The target is bacterial copper resistance protein C: MSILNIRSFWTKLSALVVLFVGMSCQQALAHAHLKDQTPAENTTIETAPQAITLSFSERIELGFSQVKLIGPEKSAVKTGKLALDPETKTQLILPVEGQLVAGKYRVDWSVLSVDGHKTKGVYSFTVR

The starting antibody Fv, numbered sequentially along each chain, is: VH: QITLKESGPTLVKPTQTLTLTCTFSGFSLATSRVINSWIRQPPGKALEWLASILYDDIKRYNPSLKSRLTVTKDTSKNQVVLTMTNMDPVDTATYYCARRNQYDRVYWGQGTLVTVSS VL: DIQMTQSPSSLSTSVGDRVTITCRASQDIIDILAWYQQKPGKAPKLLIYDASKLASGVASRFSGSGSGTDFTFTISSLQPEDVATYFCQQLYNEPSTFGQGTKLEIK

A model of the two together, with the target as the first chain:
């Protein structure tokens, strides 16, 4: 049995192990979870934010995702175009246009992660 | 070995309903987290996305064609089906199915030409 | 809708030459753009994703660059088997849209 055959076997085994580990890591990232938001859930802020941001645990498909900002007494809020952060593509950014009146605001969100799962949620914050 | 095969009629008369089937081999539609899409290409024109069906059966349609399109999947047959109503000669195109789970793993079928004429 | 403008529409050049194809998006798509190769009667083949990342099993003579609105696809040294139509696709937002394609031929 040649030394070359032994080296070839171990090289192929190493490649197989790397592939298996990669597949296992992929399974551990099954769903996008909301990790953070600004303004934070259930907080009261003094100054209207320039944007609503939602940070997720994995990459988001912008075209299959939505974020809606609903003002006090279900009033409409003027917002810009939903965008994705360029660094990690894990943060949705909804620009807020104009002033926000005092009151309780609701954020309705739904996202599609790149792994094909849809996740949704609702939270609130208050402007004084 | 992941493969996709489009099947259905190659000639359709105006106003008829087109039904195309995409049959998948090399993976299970029931257990795979993929986005399945239908795309068409009219002769001499750019490709146009028609519809997608997600792993959890959420469906998305091109807004300009939404009223005419239905996409479904049959996991027992490993198939995704597109239905397009009220066909017109301008709908003559090659129709493709495609699937991806991420941006780096994308598979397309060979396409099927559908001609719409009297 | 995000419109993709691809140029040139066709290109005829010699084996060994450097080939450059461009796509311009009508709005910022970051780098969420794919390049495909399609030979007659064949399924499209993914070459580049996220503007610059080489897909698995694709020859290193293929490359992509750009971000924002302007994107470039390059074949560093054209080979006979590279005769095909090439097109870009943006996957930034719905509906996903495509360039018109570039037919590449060898003189």
């Amino acid at each position: 049995m040649s030394i070359l055959n032994i080296r070839s076997f171990w090289t192929k085994l190493s490649a197989l192990v790397v592939l298996f580990v990669g597949m296992s890591c992929q399974q551990a990232l099954a769903h996008a979870h909301l990790k953070d938001q600004t303004p934070a859930e259930n907080t009261t802020i003094e100054t209207a934010p320039q944007a609503i941001t939602l940070s997720f645990s994995e990459r988001i498909e912008l075209g299959f995702s939505q974020v809606k900002l609903i003002g006090p007494e279900k009033s409409a809020v003027k917002t810009g175009k939903l965008a994705l952060d360029p660094e990690t593509k894990t943060q949705l950014i909804l620009p807020v246009e104009g002033q926000l009146v005092a009151g309780k605001y609701r954020v309705d969100w739904s996202v599609l992660s790149v792994d094909g799962h849809k996740t949704k949620g609702v939270y609130s914050f208050t402007v004084r | 070995q992941i493969t996709l095969k489009e099947s259905g009629p190659t000639l359709v008369k105006p106003t008829q309903t087109l039904t195309l089937t995409c049959t998948f081999s090399g993976f299970s539609l029931a257990t795979s987290r993929v986005i399945n899409s239908w795309i068409r290409q009219p002769p001499g024109k750019a490709l146009e996305w028609l519809a997608s069906i997600l792993y959890d059966d959420i469906k998305r349609y091109n807004p300009s064609l939404k009223s005419r399109l239905t996409v479904t999947k049959d996991t027992s047959k490993n198939q995704v089906v597109l239905t397009m109503t009220n066909m017109d000669p301008v709908d003559t195109a090659t129709y493709y199915c495609a699937r991806r789970n991420q941006y780096d793993r994308v598979y397309w079928g060979q396409g099927t030409l559908v001609t719409v004429s009297s | 809708d995000i419109q993709m403008t691809q140029s040139p529409s066709s290109l005829s050049t010699s084996v060994g030459d450097r080939v450059t194809i461009t796509c311009r998006a009508s709005q910022d798509i970051i780098d969420i753009l794919a390049w495909y190769q399609q030979k007659p009667g064949k399924a499209p083949k993914l070459l580049i994703y996220d503007a610059s990342k080489l897909a698995s099993g694709v020859a290193s003579r293929f490359s992509g660059s750009g971000s924002g609105t302007d994107f470039t696809f390059t074949i560093s040294s054209l080979q006979p088997e590279d005769v095909a139509t090439y097109f870009c696709q943006q996957l930034y937002n719905e509906p996903s849209t495509f360039g018109q394609g570039t037919k590449l031929e060898i003189k």

All structures and outcomes here are computed predictions, untested by experiment.

The first candidate, with threonine in place of light-chain Asp50, is set against the starting design as the reference, and its predicted binding is far inferior. Asp50, in CDR-L2, forms a salt bridge with target Arg59. The variant cannot be placed reliably on the target, plausibly because neutral threonine cannot supply that charge pairing. Aspartate is retained.

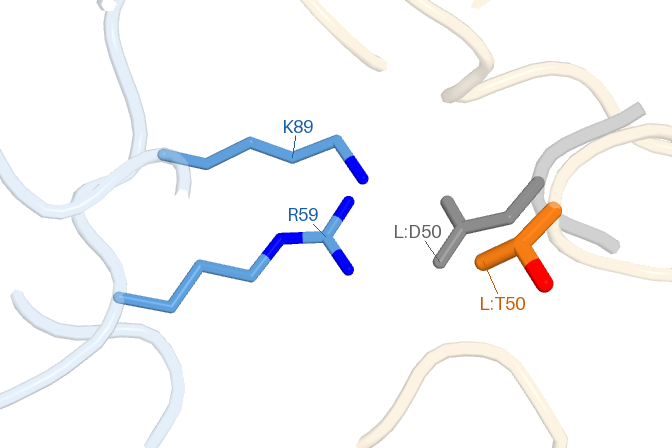
Threonine (orange) in place of light-chain Asp50 (gray), overlaid on the reference pose, with target Arg59 and Lys89 (blue). These views use one predicted model apiece and draw its polar contacts as dashes; the discussion ignores those that don't recur across predictions.

With arginine in place of light-chain Tyr92, the prediction is, in short, far worse. This CDR-L3 tyrosine rests against target Leu62, whereas the variant has no dependable binding orientation. A charged side chain probably suits the leucine less well than an aromatic ring does, and the mutation is dropped.

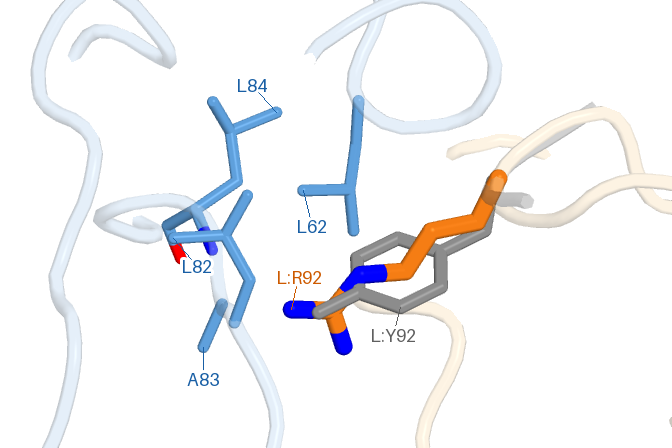
Arginine in place of light-chain Tyr92, overlaid on the reference pose, with target Leu62, Leu82, Ala83 and Leu84.

For glycine in place of heavy-chain Gln102, predicted binding goes up sharply. Both residues only graze target Val114 from CDR-H3, and a hydrogen bond from light-chain Gln27 to target Lys81 disappears, so the contacts do not explain the gain. Glycine may allow the loop a more favorable backbone shape. This candidate becomes the reference.

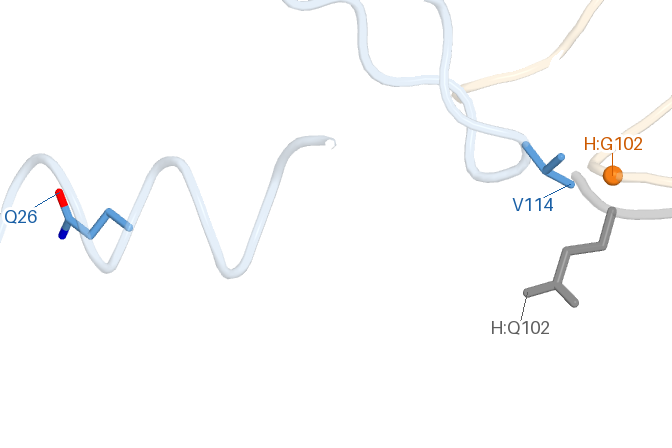
Glycine in place of heavy-chain Gln102, with target Gln26 and Val114.

In the candidate with glycine in place of heavy-chain Tyr55, modelled recognition of the target is essentially intact. The CDR-H2 tyrosine lies against target Gly116 and hydrogen-bonds to its backbone. Glycine makes no lasting contact, and light-chain Ile30 also loses touch with target Lys89. These interactions appear dispensable here, but with no gain the reference stands.

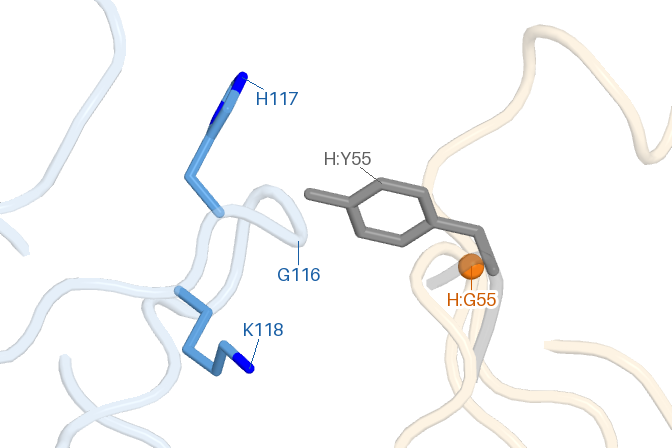
Glycine in place of heavy-chain Tyr55, with target Gly116, His117 and Lys118.

When it comes to methionine in place of heavy-chain Leu54, predicted binding stays about where it is. Leucine, in CDR-H2, touches target Phe64 and Leu112, while methionine reaches only Phe64. A hydrophobic contact with the ring may be sufficient at this position. Leucine is kept.

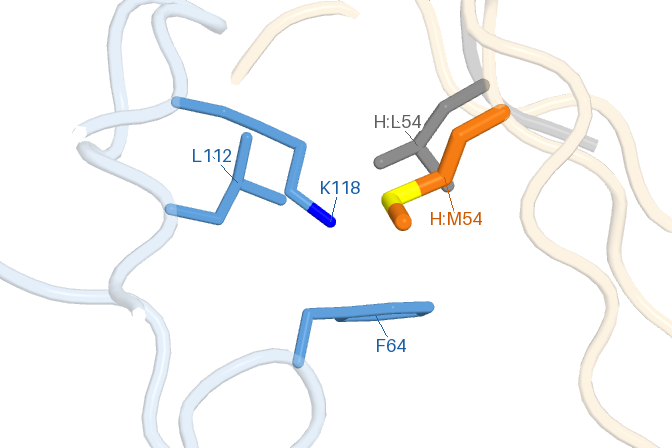
Methionine in place of heavy-chain Leu54, with target Phe64, Leu112 and Lys118.

Tyrosine in place of heavy-chain Arg100, together with glycine in place of light-chain Glu94, is expected to give a far worse binder. In the reference, Arg100 in CDR-H3 forms a salt bridge with target Glu61, and Glu94 in CDR-L3 sits against target Gly63. The double variant yields no trustworthy model of the complex and is set aside. Losing either contact could be responsible, and this candidate cannot separate the two.

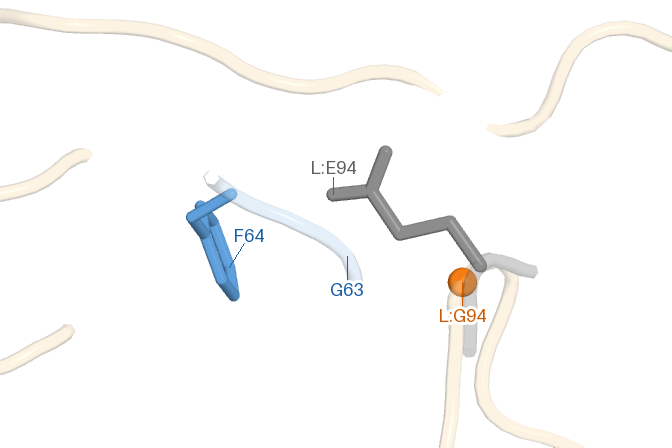
Glycine in place of light-chain Glu94, overlaid on the reference pose, with target Gly63 and Phe64.

The candidate with glutamine in place of light-chain Ile30 is compared with the reference, and its computed binding is much weaker. The CDR-L1 isoleucine contacts target Leu84, Pro86 and Lys89. Glutamine keeps the first two contacts and adds a hydrogen bond to the Leu84 backbone, but light-chain Tyr92 loses its own bond to that backbone. Light-chain Asn93 also leaves target Leu62, and light-chain Lys53 comes near the similarly charged target Arg59. The new polar contact seems a poor exchange for nonpolar packing and the neighboring interactions, so isoleucine stays.

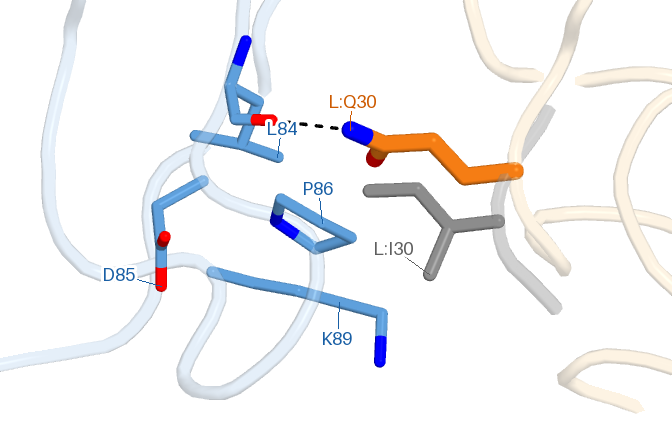
Glutamine in place of light-chain Ile30, with target Leu84, Asp85, Pro86 and Lys89.

Phenylalanine in place of heavy-chain Arg100 is, put briefly, predicted to be far worse. The ring cannot reproduce the salt bridge to target Glu61, and the variant's position on the target is uncertain. Both candidates with an aromatic residue here fare badly, and this single mutation suggests that the positive charge matters in its own right. Arginine is retained.

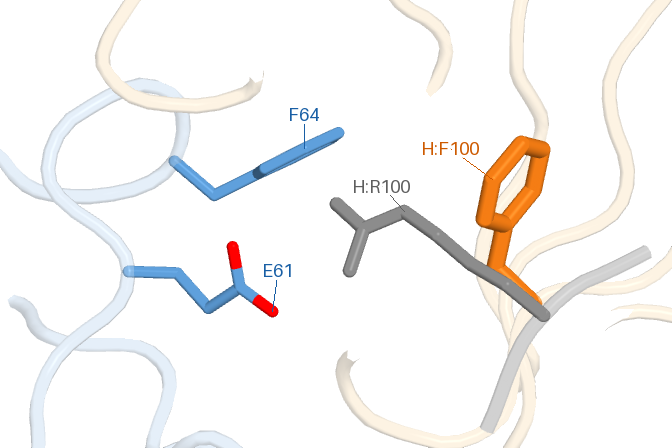
Phenylalanine in place of heavy-chain Arg100, with target Glu61 and Phe64.

With proline in place of light-chain Tyr92, predicted binding goes down. Tyrosine lies against target Leu62 and Leu84 and hydrogen-bonds to the Leu84 backbone, whereas proline only brushes Leu62. Light-chain Asn93 and Glu94 lose their respective contacts with target Leu62 and Gly63. Elsewhere, heavy-chain Ile58 meets target Phe64, and light-chain Lys53 approaches target Arg59. Taken with the arginine variant, this suggests that tyrosine's ring and hydrogen bond help seat CDR-L3. The reference is unchanged.

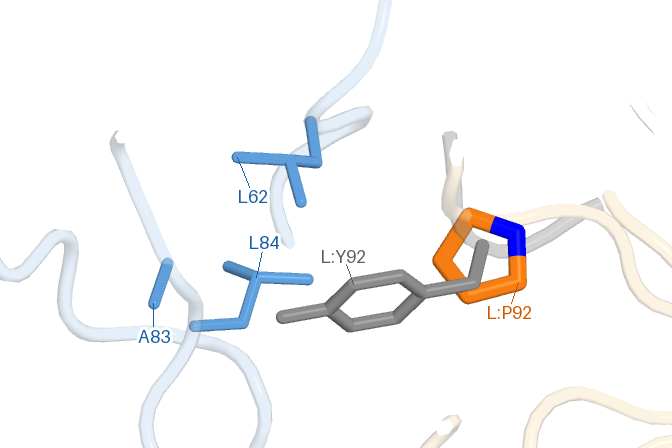
Proline in place of light-chain Tyr92, with target Leu62, Ala83 and Leu84.

In the candidate with tryptophan in place of heavy-chain Ile35 and leucine in place of heavy-chain Tyr55, modelled recognition is much poorer. Tryptophan, in CDR-H1, keeps isoleucine's contact with target Phe64 and adds Leu112, while leucine gives up tyrosine's interactions with target Gly116. Heavy-chain Leu54 trades Phe64 for Gly116, and light-chain Tyr92 loses its hydrogen bond to target Leu84. New hydrogen bonds join heavy-chain Arg33 to the Gly116 backbone and light-chain Gln27 to target Lys81. Since glycine is tolerated at position 55, crowding by tryptophan is a plausible cause, but neither mutation is tested alone. Both are dropped.

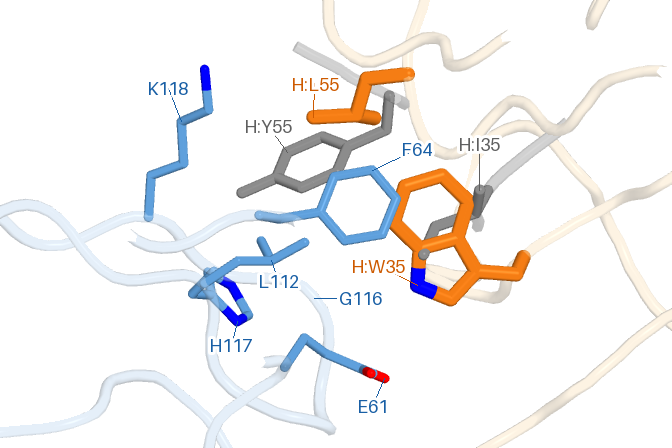
Tryptophan in place of heavy-chain Ile35 and leucine in place of heavy-chain Tyr55, with target Glu61, Phe64, Leu112, Gly116, His117 and Lys118.

As for phenylalanine in place of heavy-chain Tyr103 combined with leucine in place of light-chain Asp50, predicted binding gets worse. Tyr103, in CDR-H3, contacts target Arg59, Glu61 and Val114 and hydrogen-bonds to Glu61. Phenylalanine lacks the hydroxyl and keeps only the packing against Glu61. Leucine touches Arg59 without pairing with its charge, although light-chain Asp31 gains a salt bridge there that may partly compensate. Light-chain Ile32 loses contact with target Lys89. The decline cannot be assigned to one mutation, and neither is kept.

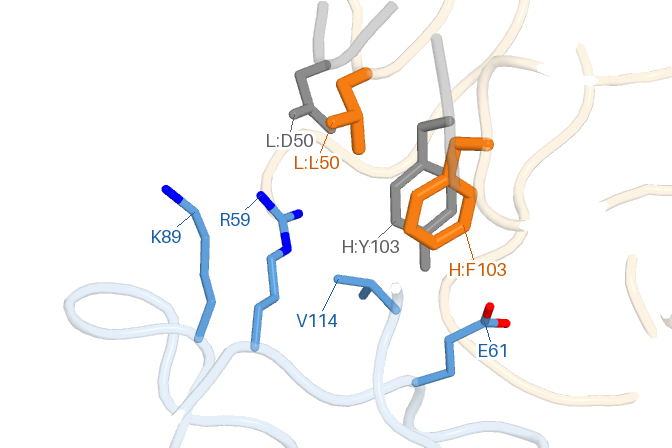
Phenylalanine in place of heavy-chain Tyr103 and leucine in place of light-chain Asp50, with target Arg59, Glu61, Lys89 and Val114.

Glutamate in place of heavy-chain Tyr103 is expected to make a much worse binder. It gains a salt bridge with target Arg59, but loses the Val114 contact and puts a negative charge beside target Glu61, formerly tyrosine's hydrogen-bond partner. Repulsion and lost packing probably outweigh the new charge pair. Tyrosine remains.

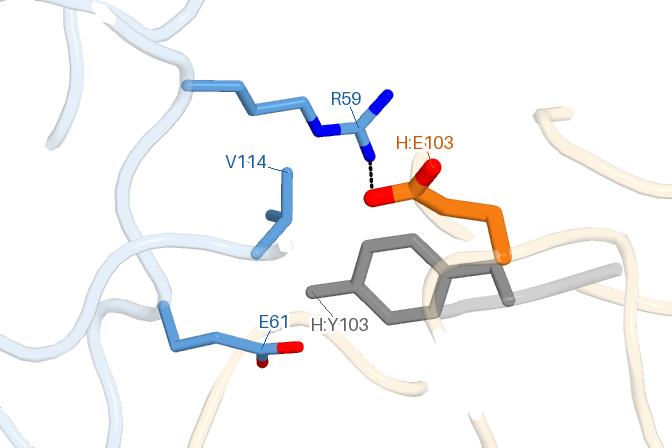
Glutamate in place of heavy-chain Tyr103, with target Arg59, Glu61 and Val114.

The candidate with serine in place of heavy-chain Ala30 and lysine in place of heavy-chain Asn101 is set against the reference, and its predicted binding is superior. Neither alanine nor serine engages the target consistently from CDR-H1. In CDR-H3, asparagine has no stable contact, while lysine lightly touches target Val114 and Asp115. Light-chain Lys53 again comes near target Arg59, so that proximity is apparently tolerable. Attraction between Lys101 and Asp115 may help, but the contacts are too slight to explain the gain, and neither mutation is isolated. Both enter the reference.

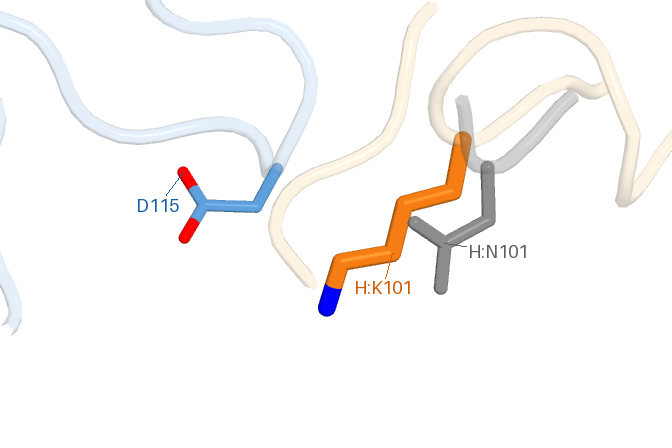
Lysine in place of heavy-chain Asn101, with target Asp115.

With aspartate in place of heavy-chain Ile58, the prediction is, in a word, better. Isoleucine, in CDR-H2, simply rests against target Lys118, and aspartate preserves that contact while adding a salt bridge. The charge pair appears to outweigh both the new proximity of heavy-chain Arg60 to Lys118 and the loss of the hydrogen bond from heavy-chain Tyr55 to target Gly116. The mutation is carried forward.

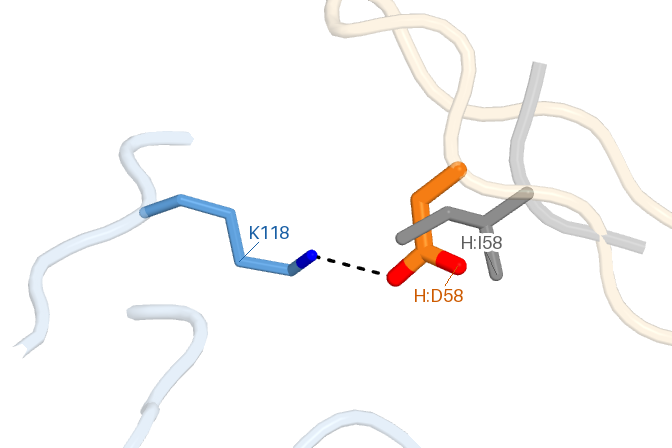
Aspartate in place of heavy-chain Ile58, with target Lys118.

The best design of the series carries serine in place of Ala30, aspartate in place of Ile58, lysine in place of Asn101 and glycine in place of Gln102, all on the heavy chain. Its interface is modelled with confidence, and it is predicted to bind far better than the starting design.

Its sequence is: VH: QITLKESGPTLVKPTQTLTLTCTFSGFSLSTSRVINSWIRQPPGKALEWLASILYDDDKRYNPSLKSRLTVTKDTSKNQVVLTMTNMDPVDTATYYCARRKGYDRVYWGQGTLVTVSS VL: DIQMTQSPSSLSTSVGDRVTITCRASQDIIDILAWYQQKPGKAPKLLIYDASKLASGVASRFSGSGSGTDFTFTISSLQPEDVATYFCQQLYNEPSTFGQGTKLEIK

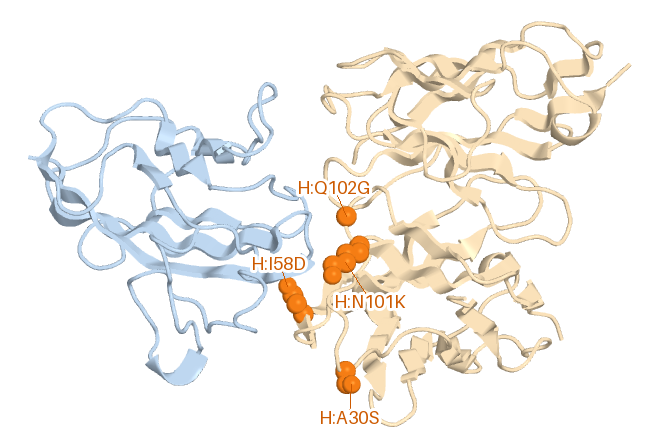
The whole final complex, with the target pale blue, the binder pale orange and the side chains that differ from the start as orange spheres.

Against this target, the predictions favor matched charges: heavy-chain Arg100 facing target Glu61, light-chain Asp50 facing target Arg59, and heavy-chain Asp58 facing target Lys118. Salt bridges from heavy-chain Asp56 to Lys118 and from light-chain Asp31 to target Lys89 fit this pattern, although neither is varied. The predictions also favor tyrosine at heavy-chain 103, spanning target Arg59, Glu61 and Val114, and light-chain Tyr92 and Ile30 over the nonpolar target residues Leu62, Leu84 and Pro86. Glycine is strongly preferred to glutamine at heavy-chain 102, where the final model shows a backbone hydrogen bond to target Val114.

There is latitude at heavy-chain 54, where leucine or methionine can meet target Phe64, and at heavy-chain 55, which tolerates glycine. The predictions disfavor removing the charged partners of target Arg59 and Glu61, placing an acid beside Glu61, disturbing the light-chain packing with glutamine at 30 or arginine or proline at 92, and possibly adding bulk at heavy-chain 35.